Interviewer: The target is a stress-response A/B barrel domain-containing protein from Imperialibacter: MDSQRRSFLKKGTGLLGLLGLGTYSFAKTKTMKDSSVNFYHVVYFWLKDPSEANKKTFLSHVKEYTGSIDVIKERFIGTPADTNRPVIDNTYTFSIVLAFDSKKDQDAYQEHPVHLAFVEKAQHMWSKVQVYDSVKV

The starting antibody Fv is: VH: EVQLLESGGGLVQPGGSLRLSCAASGFKFKYYTMNWVRQAPGKGLEWVSSIGGLDGDTYYADSLKGRFTISRDNSKNTLYLQMNSLRAEDTAVYYCARFYENTFDIWGQGTLVTVSS VL: QSVLTQPPSASGTPGQRVTISCTGTSSNIGGGNAVSWYQQLPGTAPKLLIYGDDQRPSGVPNRFSGSKSGTSASLAISGLRSEDFADYYCGTWDNSGNRAVFGGGTRLEIK

The two are predicted to dock like this:
């Protein structure tokens, strides 16, 4: 258990505070739980002009549209981490990870009116987009 | 199954008018910027006009000098090009093209306009 | 004339590699605008070949590749085949005209 024993996650099963009753937990091998979703849509955007004002505007658009589409089960929005190895591409402006239950839900997302409106409104802001779609093993 | 189908081309005399249509199917037409692109015989592609899906804003190549009008009817999934005061140099195949993610990703087969006396 | 400059022709023999250049300005390719490439086979409509400077749509073989540097872009075709005989157009957005622009086209012959 790295970072020690830690607090349980905010998601998933709530942890009951049952410690302190004189029971000792066995040291349990950490079991990695796979995500409950079956499909990740991972997107990297390069903005044409990544000024602070344009980054704020684009981020606002992304938060708005992704918050309005029910088939999106999980959302992560990030910027390049401060990591530097030859295999790392940290030249993008924003990373976006969207999780879906299935490819069918991702296909519905692609045709969703809110997503289409986002693309029409914001596509002039980016010079490049790179997408990796993956299914759970 | 995404398709664009142009119609309305034909032979017309100089000074005449034509209206081109482009029937769209297989996608939510009103959310896409639509374009006309033409190609004179033996020549390259020339962007003619575009119309926004959401904002309805229109743009035209400077060479048209206000002779052409792009429009759309989202209830019929149809794009139009009204061409007036036609000249011999307007002779071309006219393509309907969808603009999505900064590119012309879907093209129709084109319709031929011939302007000749 | 065309805002983007392409050589009017290119040629190669089967199995070779050819590149087609597209030169723009600071208002289009140099203004942060992605470059697309379109293939037009004889007697057919244009088809998207490369988007986003260097990305291939589904169904386009990896022997087609794109790149962009400064105000110029390039399409590379490796392993040339007789079916690659076509006209090739670059296209991008032009910030000063607020419109799409194309190159003049390059006829690729396979000899």
């Amino acid at each position: 258990m790295d970072s020690q024993r830690r607090s349980f996650l905010k998601k998933g099963t709530g942890l009951l505070g049952l410690l302190g009753l004189g029971t000792y937990s066995f040291a349990k091998t950490k079991t990695m739980k796979d995500s409950s979703v079956n499909f990740y849509h991972v997107v990297y955007f390069w903005l044409k002009d990544p000024s602070e004002a344009n980054k704020k505007t684009f981020l606002s658009h992304v938060k708005e549209y992704t918050g309005s589409i029910d088939v999106i089960k999980e959302r992560f929005i990030g910027t390049p981490a401060d990591t530097n190895r030859p295999v790392i591409d940290n030249t993008y402006t924003f990373s976006i990870v969207l999780a879906f239950d299935s490819k069918k839900d991702q296909d519905a997302y692609q045709e969703h009116p809110v997503h289409l409106a986002f693309v029409e409104k914001a596509q002039h802001m980016w010079s490049k987009v790179q997408v990796y779609d993956s299914v759970k093993v | 199954e995404v398709q664009l189908l142009e119609s309305g081309g034909g032979l017309v005399q100089p000074g005449g008018s034509l209206r081109l249509s482009c029937a769209a199917s297989g996608f939510k037409f009103k959310y896409y910027t639509m374009n006309w692109v033409r190609q004179a015989p033996g020549k390259g592609l020339e962007w003619v006009s575009s119309i926004g899906g959401l904002d309805g804003d229109t743009y035209y190549a400077d060479s048209l000098k206000g002779r052409f009008t792009i429009s759309r009817d989202n209830s019929k999934n149809t794009l139009y090009l009204q061409m007036n005061s036609l000249r011999a140099e307007d002779t071309a195949v006219y393509y309907c093209a969808r603009f999505y993610e900064n590119t012309f990703d879907i093209w129709g087969q084109g319709t031929l306009v011939t302007v000749s006396s | 004339q065309s805002v983007l400059t392409q050589p009017p022709s290119a040629s190669g023999t089967p199995g070779q590699r050819v590149t087609i250049s597209c030169t723009g300005t600071s208002s289009n390719i140099g203004g942060g605008n992605a470059v697309s490439w379109y293939q037009q086979l004889p007697g057919t409509a244009p088809k998207l070949l490369i988007y986003g400077d260097d990305q291939r749509p589904s169904g386009v073989p990896n022997r087609f590749s794109g790149s962009k540097s400064g105000t110029s872009a390039s399409l590379a075709i490796s392993g040339l085949r007789s079916e690659d005989f076509a006209d090739y157009y670059c296209g991008t957005w032009d910030n000063s005209g607020n419109r799409a622009v194309f190159g003049g086209g390059t006829r690729l012959e396979i000899k």

Designer: All structures and binding outcomes here are computed predictions, not measurements.

Interviewer: Numbering each chain sequentially, the first mutant has heavy K28I and Y31N. Lys28 hydrogen-bonds to the backbone of target Glu111 and touches Leu116; Tyr31 lies against target Pro113, Leu116 and Ala117. A help, a hindrance, or neither?

Designer: A large predicted hindrance. No reliable binding arrangement emerges. Losing the lysine's bond, the aromatic cover, or both may be responsible.

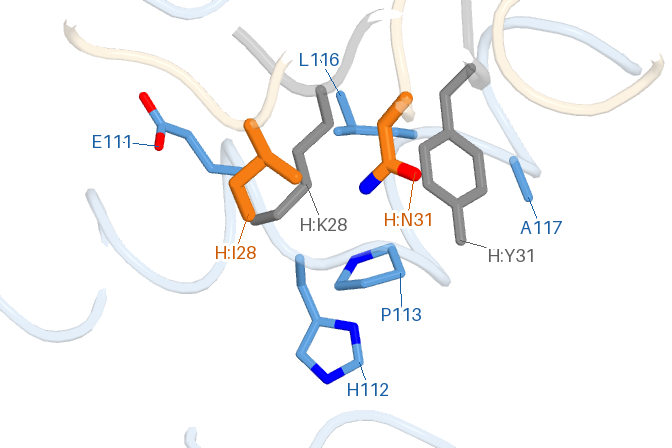
Heavy K28I and Y31N near target Glu111, Pro113 and Leu116, with old side chains gray, new ones orange and target residues blue. Dashes in these pictures mark polar contacts in a single prediction; the discussion ignores those that don't recur across predictions.

Interviewer: Heavy Gly52 grazes target Glu120, and light Ala34 grazes target Ser127. Is binding preserved with heavy G52L and light A34P?

Designer: Preserved and improved, in the prediction. Leu52 and Pro34 now rest against those same residues, and heavy Thr33 and Leu54 gain backbone hydrogen bonds to target Glu120. The added carbons probably fill gaps. Both edits enter the working design.

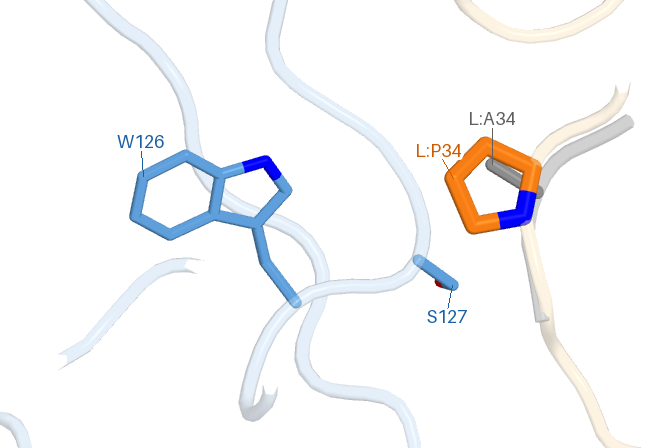
Light A34P beside target Trp126 and Ser127.

Interviewer: Heavy Tyr100 contacts target Leu116 and Val119, while heavy Glu101 bonds through its backbone to target Gln123. True or false: heavy Y100H with E101W favors binding over the working design.

Designer: True, as modelled, and both stay. His100 touches only target Val119, but Trp101 keeps the backbone bond and reaches target Val119, Trp126 and Val129. An indole plausibly suits that hydrophobic patch better than a carboxylate.

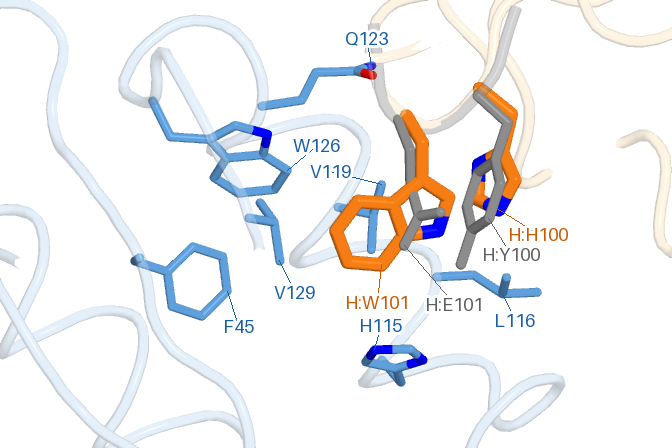
Heavy Y100H and E101W among target Val119, Gln123, Trp126 and Val129.

Interviewer: Heavy Phe99 leans on target Gln123, and light Asn33 hydrogen-bonds to target Lys48. Will the target be bound less tightly after heavy F99Y and light N33G?

Designer: Yes, far less tightly by prediction, with no dependable placement. The added hydroxyl may not fit, and glycine lacks the amide to hold that lysine.

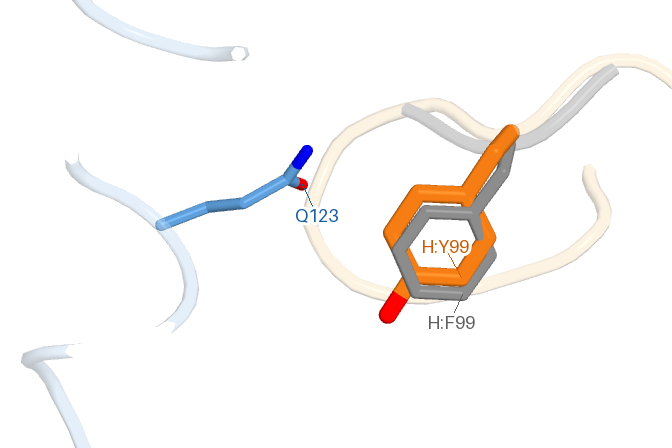
Heavy F99Y, laid onto the earlier design's pose, beside target Gln123.

Interviewer: Would you expect heavy F99P with light P34Y to help? Phe99 meets target Gln123, and Pro34 meets target Ser127.

Designer: No, they should greatly hinder engagement. The complex is uncertain, but proline could distort the heavy loop, and tyrosine may be too bulky for the light site.

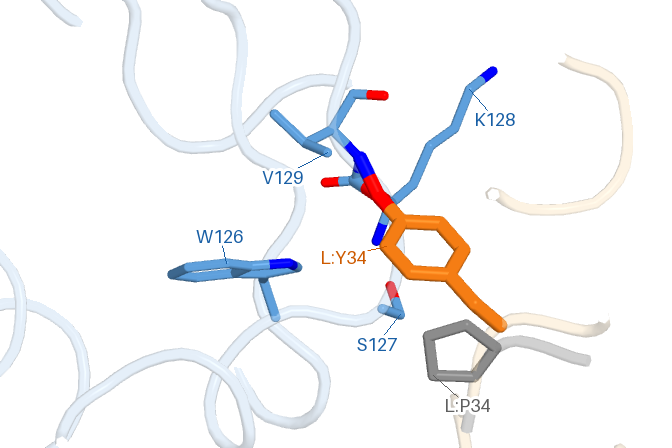
Light P34Y near target Ser127, Lys128 and Val129.

Interviewer: Heavy Gly53 bonds through its backbone to target Glu120; light Gly32 skims target Lys48, Trp126 and Ser127. What would heavy G53R and light G32Y do to binding strength?

Designer: Weaken it sharply, the prediction says. No trustworthy contacts emerge, though large side chains may crowd places where glycine allows a close approach.

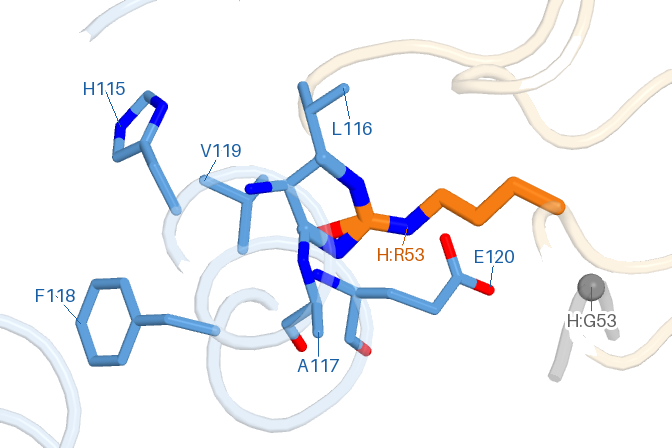
Heavy G53R beside target Leu116, Ala117 and Glu120.

Interviewer: Your verdict on heavy Y31V with light P34Y? Tyr31 currently covers target Pro113 and Leu116, and Pro34 touches target Ser127.

Designer: A major computed hindrance. Val31 retains only target Leu116. Tyr34 trades target Ser127 for Lys128 and a bond to Val129's backbone, while heavy Asn102 stops packing against target Gln123. The new contacts apparently cannot replace the old fit.

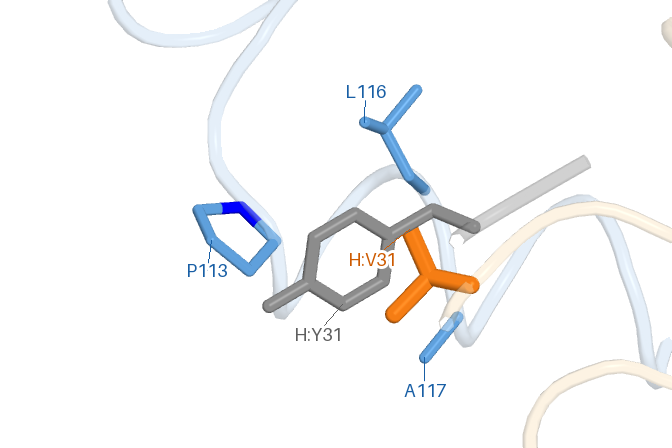
Heavy Y31V near target Pro113, Leu116 and Ala117.

Interviewer: Heavy Tyr32 touches target Leu116; heavy Asn102 nestles against target Gln123, bonding through both backbone and side chain. Does binding survive heavy Y32Q and N102A?

Designer: Predicted binding is much reduced. Gln32 only brushes target Leu116 and Glu120, Ala102 keeps just its backbone bond, and heavy Lys28 releases target Glu111. Both the ring and the asparagine's amide may matter.

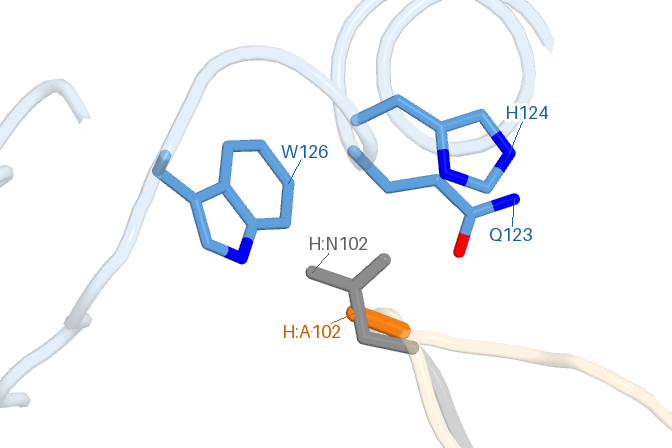
Heavy N102A near target Gln123, His124 and Trp126.

Interviewer: Heavy Phe99 contacts target Gln123, and heavy His100 contacts target Val119. True or false: heavy F99L with H100F favors binding.

Designer: False; they are expected to disfavor it strongly, leaving no credible pose. Every mutant replacing Phe99 fares badly, suggesting its plain ring fits best, although each carries a second edit.

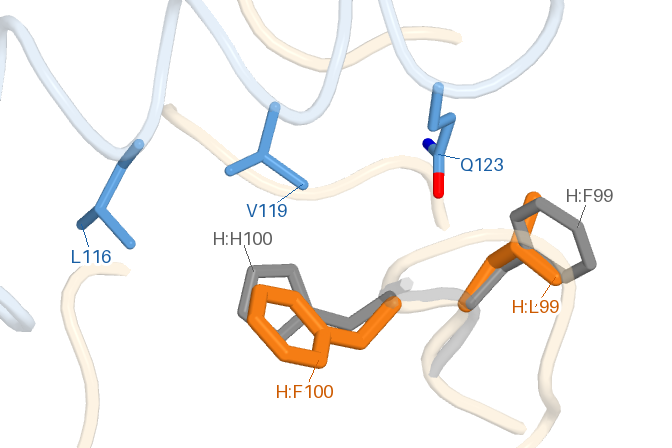
Heavy F99L and H100F, laid onto the earlier design's pose, with target Leu116, Val119 and Gln123.

Interviewer: Light Gly32 hardly reaches target Lys48, Trp126 and Ser127, while light Pro34 sits on that serine. Is binding looser after light G32T and P34V?

Designer: Yes, much looser as computed. Thr32 gains contact with target Lys48 and a backbone bond to Ser127, while Val34 shifts to target Lys128. The contacts don't explain the drop; proline's rigidity may be missed, as in the P34Y mutants.

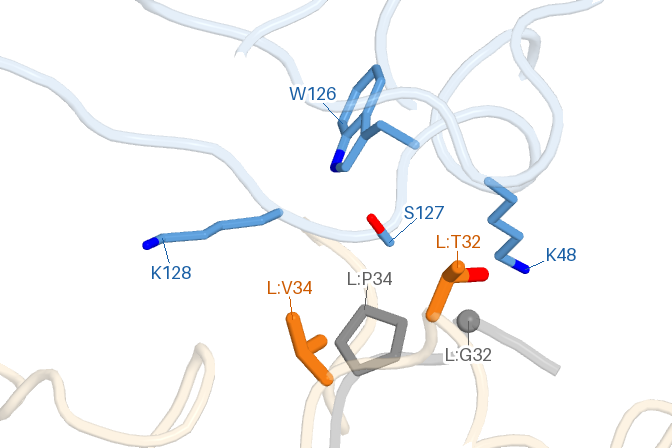
Light G32T and P34V near target Lys48, Ser127 and Lys128.

Interviewer: Heavy Gly53 bonds to target Glu120, and heavy Asn102 to target Gln123. Should heavy G53A with N102D help engagement?

Designer: No, they are predicted to hinder it badly, and the binder's placement is unresolved. Even a methyl might crowd position 53, and aspartate's side chain cannot donate asparagine's hydrogen bond.

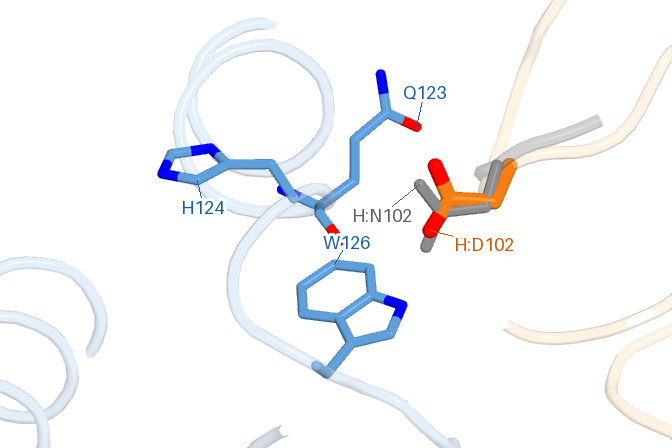
Heavy N102D beside target Gln123, His124 and Trp126.

Interviewer: Light Trp93 and Arg99 make no steady target contact. What do you expect from light W93R and R99K, if anything?

Designer: Stronger predicted binding, so both join the working design. Arg93 settles against target His124, and light Asn95 gains a backbone bond to target Lys48. Lys99 makes no lasting contact. Arginine's flexible reach may be what helps.

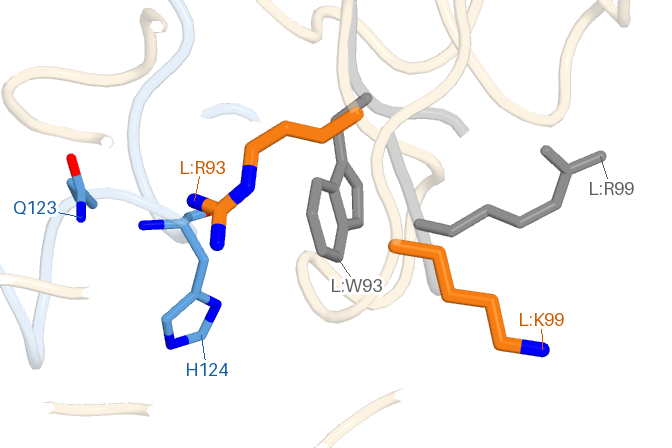
Light W93R and R99K with target Gln123 and His124.

Interviewer: Heavy His100 touches target Val119, and light Arg93 touches target His124. Is reverting them, with heavy H100Y and light R93W, a help, a hindrance, or neither?

Designer: A large hindrance, as modelled. Tyr100 regains target Leu116, but the contact with target His124 and light Asn95's bond disappear. Those losses may outweigh the extra packing.

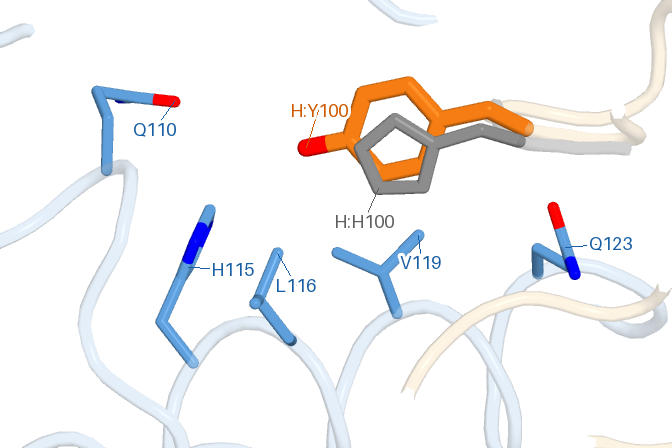
Heavy H100Y near target Leu116, Val119 and Gln123.

Interviewer: Light Asp94 has no stable target contact, and light Gly97 just grazes target His124. Is binding preserved with light D94P and G97R?

Designer: No, it is predicted to fall steeply, without a convincing complex. Adding proline or removing glycine could reshape the loop carrying light Arg93 and Asn95.

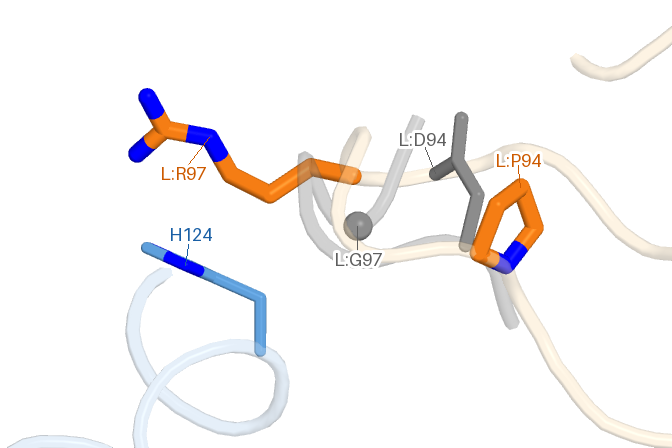
Light D94P and G97R, laid onto the earlier design's pose, near target His124.

Interviewer: Heavy Tyr31 covers target Pro113 and Leu116, and light Arg93 meets target His124. True or false: heavy Y31Q with light R93S favors binding.

Designer: False; computed binding is far worse. Gln31 keeps both contacts, but Ser93 loses the histidine, light Asn95 loses its bond, and heavy Lys28 leaves target Leu116 to pack against Glu111. This again hints that Arg93 matters, without isolating it.

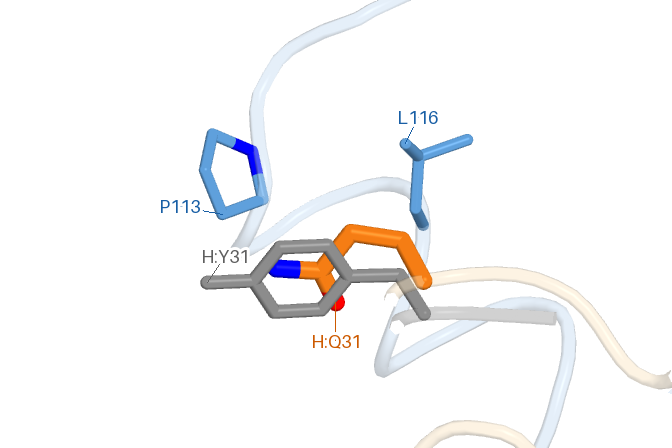
Heavy Y31Q beside target Pro113 and Leu116.

Interviewer: Which design comes out best?

Designer: The one carrying heavy G52L, Y100H and E101W with light A34P, W93R and R99K. It is predicted to bind far better than the start, with a confidently modelled interface: VH: EVQLLESGGGLVQPGGSLRLSCAASGFKFKYYTMNWVRQAPGKGLEWVSSILGLDGDTYYADSLKGRFTISRDNSKNTLYLQMNSLRAEDTAVYYCARFHWNTFDIWGQGTLVTVSS VL: QSVLTQPPSASGTPGQRVTISCTGTSSNIGGGNPVSWYQQLPGTAPKLLIYGDDQRPSGVPNRFSGSKSGTSASLAISGLRSEDFADYYCGTRDNSGNKAVFGGGTRLEIK

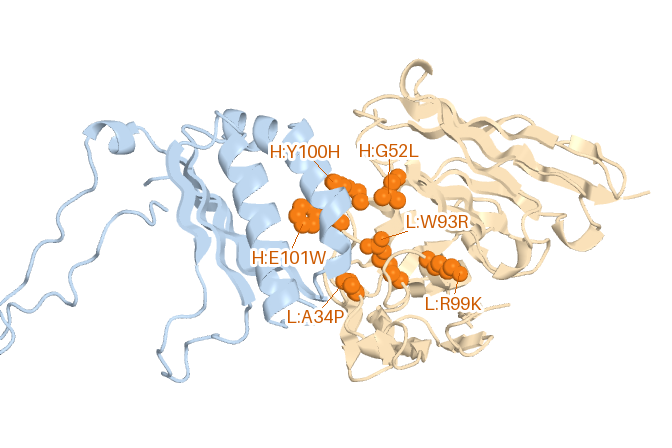
The final complex, with the target pale blue, the binder pale orange and side chains differing from the start as orange spheres.

Interviewer: What does this target want from a binder?

Designer: The predictions favor heavy-chain cover along its helical surface: Lys28 bonding to target Glu111, Tyr31 and Tyr32 over target Leu116, and Thr33, Leu52, Gly53 and Leu54 surrounding target Glu120 with packing and hydrogen bonds. They favor heavy Phe99's ring and Asn102's amide at target Gln123, heavy His100 at target Val119, and a large aromatic, heavy Trp101, spanning the hydrophobic patch.

On the light chain, they favor Asn33 and Asn95 bonding to target Lys48, compact Pro34 at target Ser127, and long Arg93 at target His124.

Since the edits come in pairs, individual roles remain inferences. Still, the predictions argue against enlarging heavy Gly53 or light Gly32, replacing heavy Tyr31, Phe99, Asn102 or light Pro34, and disturbing the loop around light Arg93.